The target is a bacterial IS200/IS605 family transposase.

Target sequence: MKKKFATKGRSVSGLKAHLVLTTKYRCKVFTSDMLNELHDIFADLMEKWDGDLVEFNGEADHIHLLFQYHPDVPLSNLVNNLKSVSSRKLRQQFSEELDKIYSKNVVWNSSYFIASCGGVTINQLKKYIENQDRPAG

Starting minibinder: DDEEIREEARRMIKKIRRFARALGGEVEVNFDDKNPEELRIFLEDAKIVLEYLQKKLEELIKEAQ

Structure prediction before any mutation:
Amino acid sequence: MKKKFATKGRSVSGLKAHLVLTTKYRCKVFTSDMLNELHDIFADLMEKWDGDLVEFNGEADHIHLLFQYHPDVPLSNLVNNLKSVSSRKLRQQFSEELDKIYSKNVVWNSSYFIASCGGVTINQLKKYIENQDRPAG
Amino acid sequence: DDEEIREEARRMIKKIRRFARALGGEVEVNFDDKNPEELRIFLEDAKIVLEYLQKKLEELIKEAQ
Repeated sequence: MKKKFATKGRSVSGLKAHLVLTTKYRCKVFTSDMLNELHDIFADLMEKWDGDLVEFNGEADHIHLLFQYHPDVPLSNLVNNLKSVSSRKLRQQFSEELDKIYSKNVVWNSSYFIASCGGVTINQLKKYIENQDRPAG
Repeated sequence: DDEEIREEARRMIKKIRRFARALGGEVEVNFDDKNPEELRIFLEDAKIVLEYLQKKLEELIKEAQ
């Protein structure tokens, strides 16, 4: 029997987050095949967390995820899981390539960049926009 | 150059944090151990995040009107 986080479907309970992960030591590690596999891995992981992977972009030394997640999920736990599982699964498939670059079982930098957005009142939004100088482009 | 890029990163993070807080979110970042090349990539990614947050804010304001 599978439980889903959609039990509060009438209430807005989904949050979106942008996550940027970089490779350990900023090595240019990822090939197109690795990035395609990472895309699938992260899509599967987000499904297991009852969320959705909305966008995925990658370069040889970093990736950028946009994903939706349930507000009951501690975001740091989610990120740690994404890093740990993706590192393990990627190495299972590309160990020969990765072992040339890293002597340890590591792919990701310990630091990451994440920004999330959640519920906000309309008055807070209006005040924020009204008090905002336009950002210089 | 190293300090200039770090200062720019700090300003970008403050800006993103303001937008994220307006949307009920937060920003978590650590860049003390990043070199200038890593900071330039960080800034490119931060701009993408900022654009997303701005679009989200605009959508919510339009929905409220």

All structures and binding effects described here are computational predictions, not measurements.

## Round 1: E26L/I41D

The binder's loop residue Glu26 becomes leucine, and Ile41 in helix 2 becomes aspartate. Neither has contacts to report, because the starting design cannot be placed reliably on the target. The pair is predicted to be deleterious. The variant's placement is also uncertain, so contacts offer no explanation, and the starting design remains the parent.

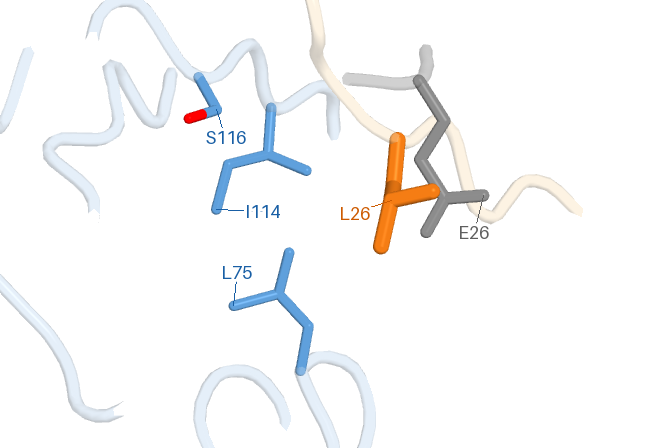
E26L near target Leu75, Ile114 and Ser116, with the old side chain gray, the new one orange and the target's residues blue. Throughout, dashed lines are the polar contacts of just the one model drawn; the text goes by what most predictions agree on, which may be fewer bonds.

## Round 2: K15A/F19W

In binder helix 1, Lys15 shrinks to alanine and Phe19 grows to tryptophan, with no known partners for either. These substitutions are predicted to be deleterious and are dropped. No dependable binding mode emerges to show why.

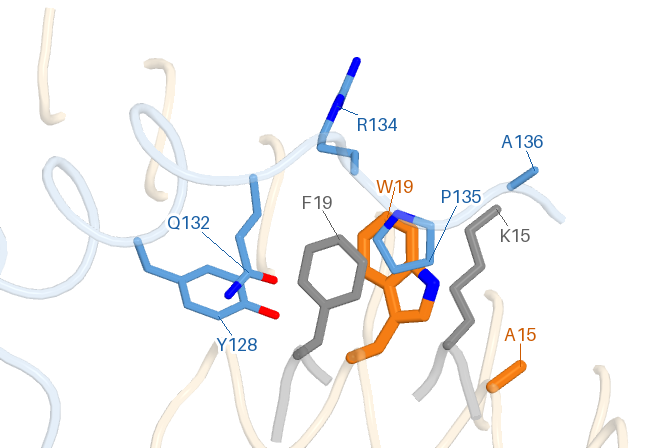
K15A/F19W with target Tyr128, Arg134, Pro135 and Ala136.

## Round 3: L23Q/Y52F

Binder Leu23 in helix 1 turns polar, while Tyr52 in helix 2 loses its hydroxyl. The predicted effect is neutral. Contacts are unresolved both before and after, and the parent stays.

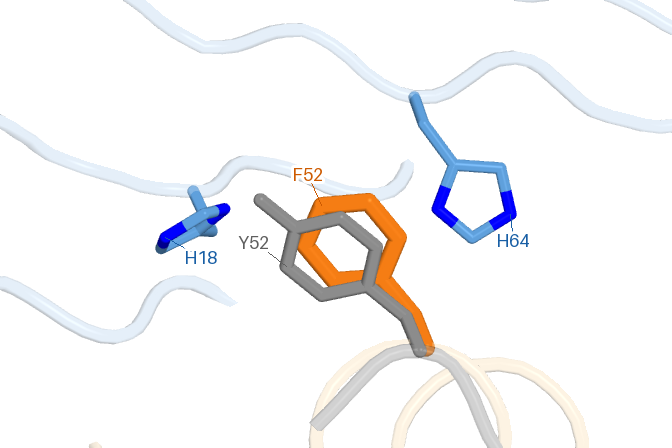
Y52F near target His18 and His64, with the old binder overlaid on the new pose.

## Round 4: L23M/G24Y/L57I

Still without defined contacts, the binder trades Leu23 for methionine, loop residue Gly24 for tyrosine and Leu57 in helix 2 for isoleucine. The combination is predicted to be deleterious and is discarded. The complex is too uncertain to suggest a cause.

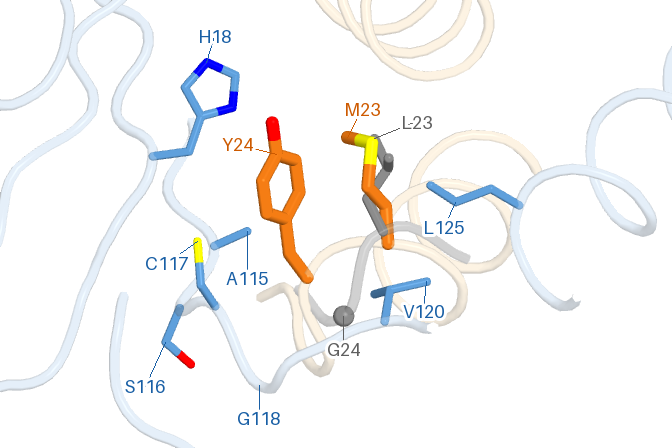
L23M/G24Y near target Cys117, Val120 and Leu125, with the old binder overlaid on the new pose.

## Round 5: V29Y/Y52L

Val29 in the binder's strand gains an aromatic ring and Tyr52 loses one. Neither has an established partner. The prediction is deleterious, again without a trustworthy structure to interpret, and the parent is unchanged.

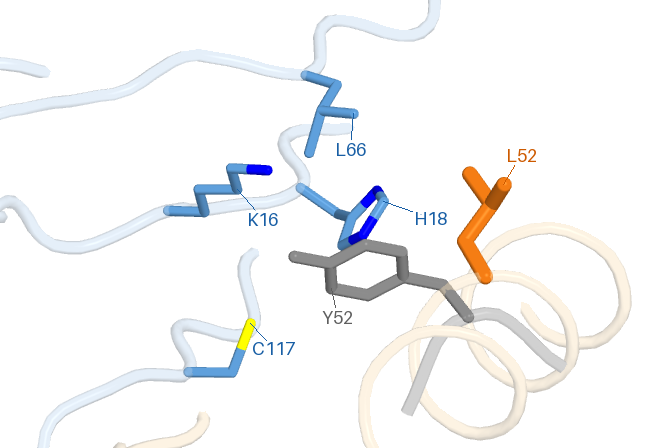
Y52L with target Lys16, His18, Leu66 and Cys117.

## Round 6: I48Y/Y52W

Binder Ile48 and Tyr52, a turn apart on helix 2 and with no assignable contacts, both give way to larger, aromatic residues. This is predicted to be strongly beneficial, and the variant becomes the parent.

The binder now has a well-defined position. Its Tyr48 rests against target His64, while Trp52 covers target Lys16, Ala17, His18, Leu66 and Cys117. The broad indole plausibly fills this patch better than tyrosine, phenylalanine or leucine, none of which accompanies a clear pose. Tyr48 arrives at the same time, though, so the credit belongs to the pair.

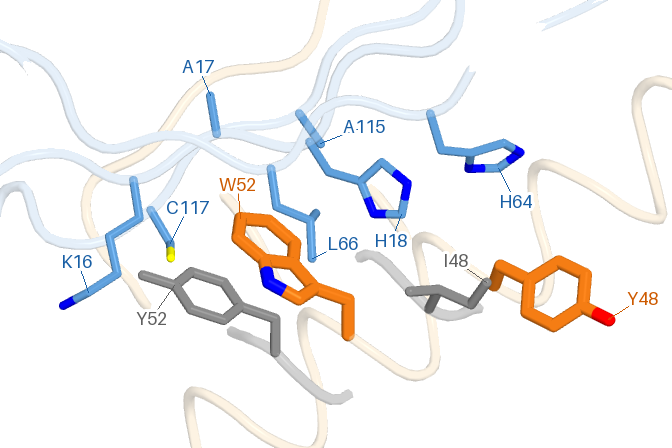
I48Y/Y52W with target Lys16, His18, His64, Leu66 and Cys117.

## Round 7: I16V/N30A/D45Q

Binder Ile16, in helix 1, touches target Phe113, and Asn30 in the strand grazes target Ser111 and Tyr112. Binder Asp45, in helix 2, lies against target Val20 and His64 and hydrogen-bonds to the latter. Replacing all three is predicted to be strongly beneficial, giving a new parent.

Val16 keeps the Phe113 contact, and Ala30 settles against target Tyr112 with a backbone hydrogen bond. Gln45 leaves His64, packs against target Val20 and Tyr112, and hydrogen-bonds to target Thr22 and Ser111, including the serine's backbone. Its longer, neutral amide can both donate and accept, which may suit this site better than a carboxylate, although its share of the gain is not isolated.

Nearby contacts shift too: binder Val27 reaches target Phe113 as binder Ile13 withdraws, binder Glu28 moves from target Tyr112 to Leu75, and binder Glu38 bonds to target Asn109.

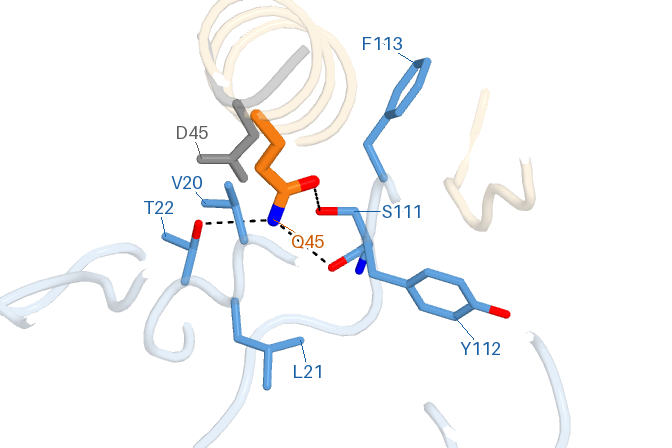
D45Q near target Val20, Thr22, Ser111 and Tyr112, with the old binder overlaid on the new pose.

## Round 8: E28V/Q45N/E63M

In the binder's strand, Glu28 touches target Leu75 and pairs backbones with target Ile114. On helix 2, Gln45 holds its polar network and Glu63 has no lasting contact. The substitutions are predicted to be strongly deleterious and are not kept.

Val28 adds packing against target Ser76, Tyr112 and Ile114, and binder Glu38 gains a salt bridge to target Lys24. However, Asn45 keeps only target Val20 and Thr22. It is probably too short to reach Ser111 and Tyr112, a loss that may outweigh those gains.

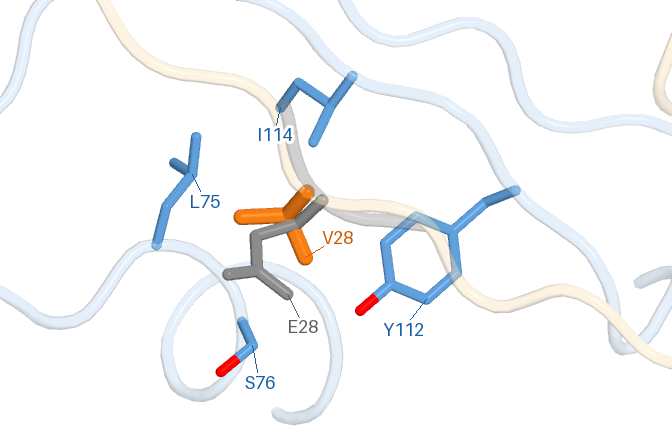
E28V with target Leu75, Ser76, Tyr112 and Ile114.

## Round 9: V16I/G24Y/L53H

Binder Val16 contacts target Phe113, Gly24 skims target Leu15, Gly119 and Val120, and Leu53 in helix 2 sits on target Ala115. This set is predicted to be strongly deleterious, so the parent stands.

The binder no longer docks convincingly. Ile16 is compatible with docking in round 6, so suspicion falls on a bulky ring replacing the loop glycine, or on polar histidine at a hydrophobic contact.

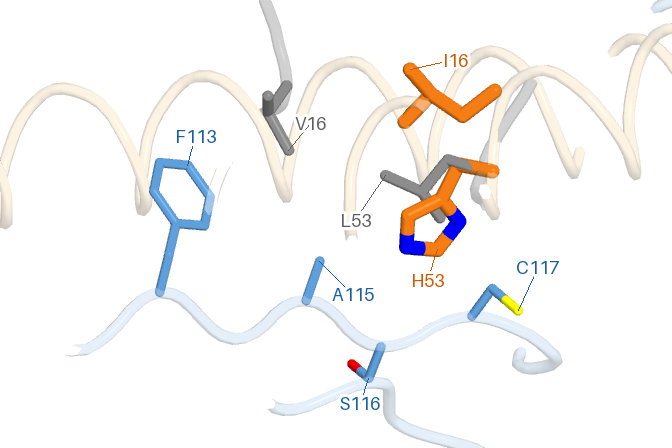
V16I/L53H near target Phe113, Ala115 and Cys117, overlaid on the parent's pose.

## Round 10: Y48L/V49I

On binder helix 2, Tyr48 spans target Val20 and His64, while Val49 meets target Phe113 and Ala115. The prediction for changing both is strongly deleterious, and neither change is retained.

Leu48 holds His64 but loses Val20. Ile49 adds target His18, and binder Glu38 gains a hydrogen bond to target Ser110. Leucine may cover the surface less well than a flat ring, or isoleucine may crowd a snug site.

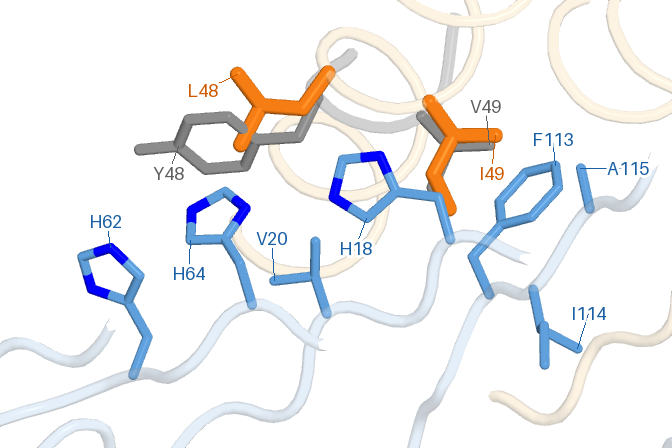
Y48L/V49I with target His18, Val20, His64, Phe113 and Ala115.

## Round 11: G24L/E26Y

Both positions lie in the binder's loop. Gly24 only brushes the target, whereas Glu26 touches target Leu75 and hydrogen-bonds through its backbone to target Ser116. The pair is predicted to be strongly deleterious and is set aside.

No reliable pose survives. Every variant replacing Gly24 has fared worse, suggesting that the turn needs glycine's small size or flexibility, though other substitutions are present each time.

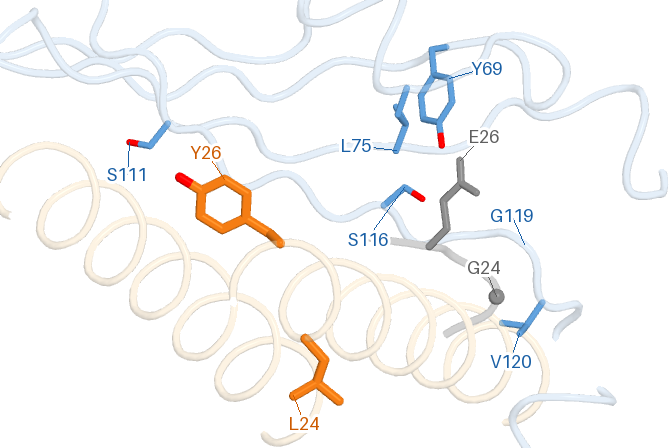
G24L/E26Y near target Leu75, Ser116, Gly119 and Val120, overlaid on the parent's pose.

## Round 12: V27I/E28A/L57Y

Along the binder's strand, Val27 contacts target Phe113 and Ala115, and Glu28 contacts target Leu75 and Ile114. Binder Leu57 hardly reaches target Tyr128. Together the substitutions are predicted to be beneficial, and all three pass into the parent.

Ile27 offers more hydrophobic bulk to the same partners. Ala28 keeps Leu75 and the Ile114 backbone bond while adding target Ser76. Tyr57 now lies against target Leu125, Ile129 and Pro135. Binder Phe19 also reaches that proline, and binder Gln45 bonds to the backbone of target Tyr112. Better coverage of the target's nonpolar C-terminal surface is a plausible contributor, alongside the strand changes.

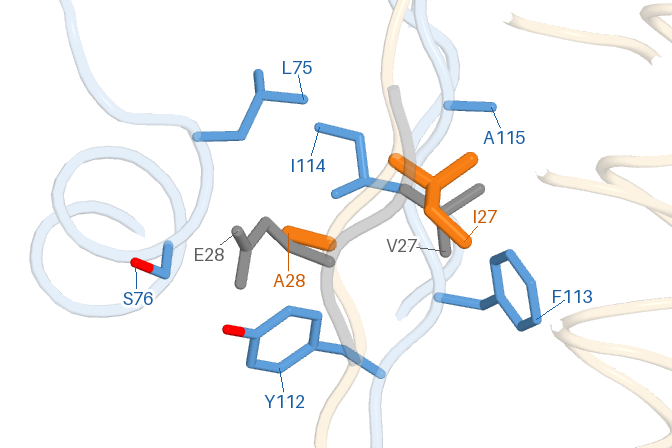
V27I/E28A with target Leu75, Ser76, Phe113, Ile114 and Ala115.

## Round 13: I13L/E37M/L60Q

Binder Ile13 in helix 1 makes only glancing contact with target Phe113. In helix 2, Glu37 has no consistent partner and Leu60 packs against target Ile122 and Leu125. These changes are predicted to be strongly deleterious, leaving the parent in place.

Leu13 engages target Phe113 and Met37 finds target Tyr25, but Gln60 loses Ile122. Binder Phe19 also lets go of target Pro135, and binder Phe42 of target Ser111 and Tyr112. A polar amide facing aliphatic side chains is one likely liability.

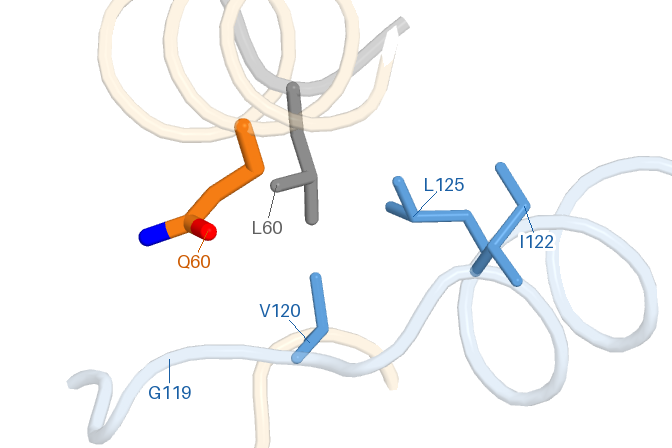
L60Q with target Gly119, Val120, Ile122 and Leu125.

## Round 14: K15A/V29Y/E38Q

Binder Lys15 grazes target Ala136, Val29 rests on target Phe113, and Glu38 in helix 2 hydrogen-bonds to target Asn109 and Ser110. The trio is predicted to be strongly deleterious and is dropped.

The binder's placement becomes uncertain, so no new contacts can be read. Tyrosine might be too large for position 29, or removing Glu38's charge might weaken its hydrogen bonds.

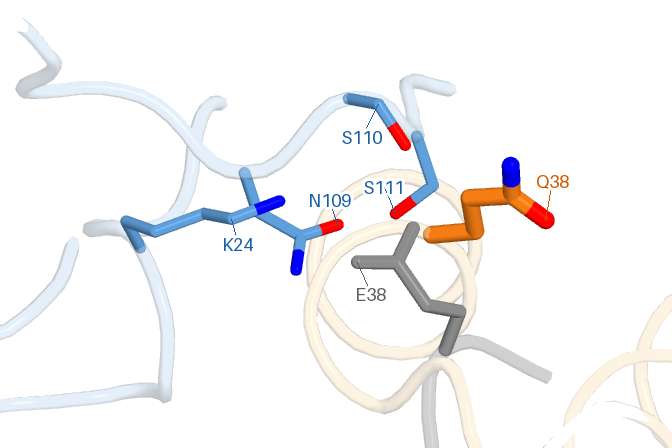
E38Q near target Lys24, Asn109, Ser110 and Ser111, overlaid on the parent's pose.

## Round 15: K15R/E37L/A46R

Binder Lys15 and Glu37 are peripheral, while Ala46 in helix 2 sits against target Phe113. A strongly deleterious effect is predicted, and the parent is retained.

Arg15 finds no stable partner, Leu37 touches target Tyr25, and Arg46 still contacts Phe113. Binder Gln45 gains a bond to the backbone of target Val20, but binder Phe19 and Leu23 lose target Pro135 and Cys117, respectively. Fitting a long, charged side chain into alanine's space may disturb the wider interface.

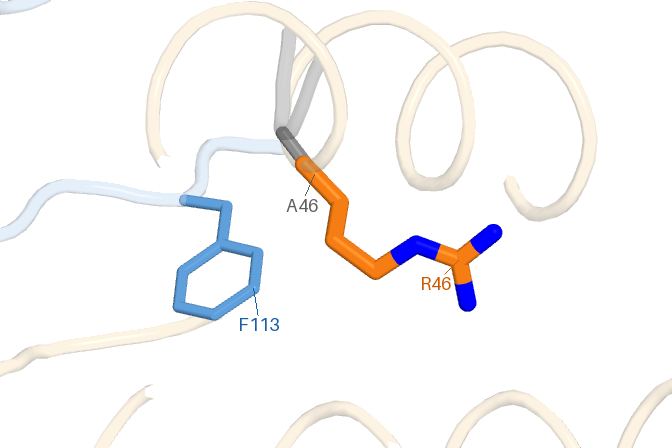
A46R with target Phe113.

## Round 16: F19Y/R40L/L53R

Binder Phe19 touches target Pro135, Leu53 covers target Ala115, and Arg40 in helix 2 has no persistent contact. The substitutions are predicted to be strongly deleterious and are not adopted.

Tyr19 shifts to target Tyr128, and Leu40 stays unengaged. Arg53 keeps Ala115 and bonds to the backbone of target Ser116, while binder Tyr57 gains target Cys117. Binder Leu23, however, loses that cysteine and its backbone bonds to target Gly118 and Gly119. The arginine may be gaining its hydrogen bond at the expense of the neighboring fit.

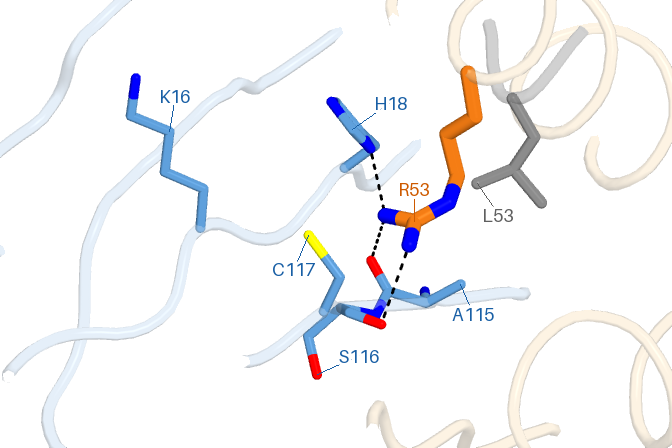
L53R with target His18, Ala115, Ser116 and Cys117.

## The resulting design

The best design is the round 12 variant, carrying I16V/V27I/E28A/N30A/D45Q/I48Y/Y52W/L57Y. Relative to the start, this set is predicted to be strongly beneficial, and the interface is modelled with confidence.

Final sequence: DDEEIREEARRMIKKVRRFARALGGEIAVAFDDKNPEELRIFLEQAKYVLEWLQKKYEELIKEAQ

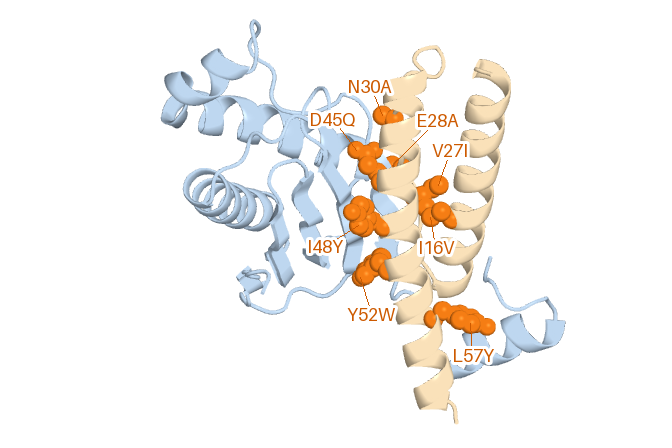
The final complex, with the target pale blue, the binder pale orange and side chains that differ from the start as orange spheres.

## What this target wants

Because substitutions come in groups, preferences at single positions are inferences. The predictions favor a binder that pairs with the target's strand, using the backbones of Glu26, Ala28 and Ala30 to bond to target Ser116, Ile114 and Tyr112. Binder Leu23 extends this pairing to target Gly118 and Gly119. Alongside, nonpolar binder residues Val16, Ile27, Val29, Phe42, Ala46, Val49 and Leu53 enclose target Phe113 and Ala115.

On binder helix 2, they favor large aromatics: Tyr48 over target Val20 and His64, Trp52 beside target His18 and Leu66, and Tyr57 against target Leu125, Ile129 and Pro135. Binder Leu60 supplies an aliphatic partner for target Ile122. The favored polar residues are Gln45, long enough to link target Thr22 and Ser111, and Glu38, facing target Asn109 and Ser110.

The predictions argue against polar or charged side chains at binder positions 46, 53 and 60, bulk at 24 and 29, a shorter amide at 45, and loss of the ring at 48. New contacts offer little when the same variant gives up established packing or hydrogen bonds.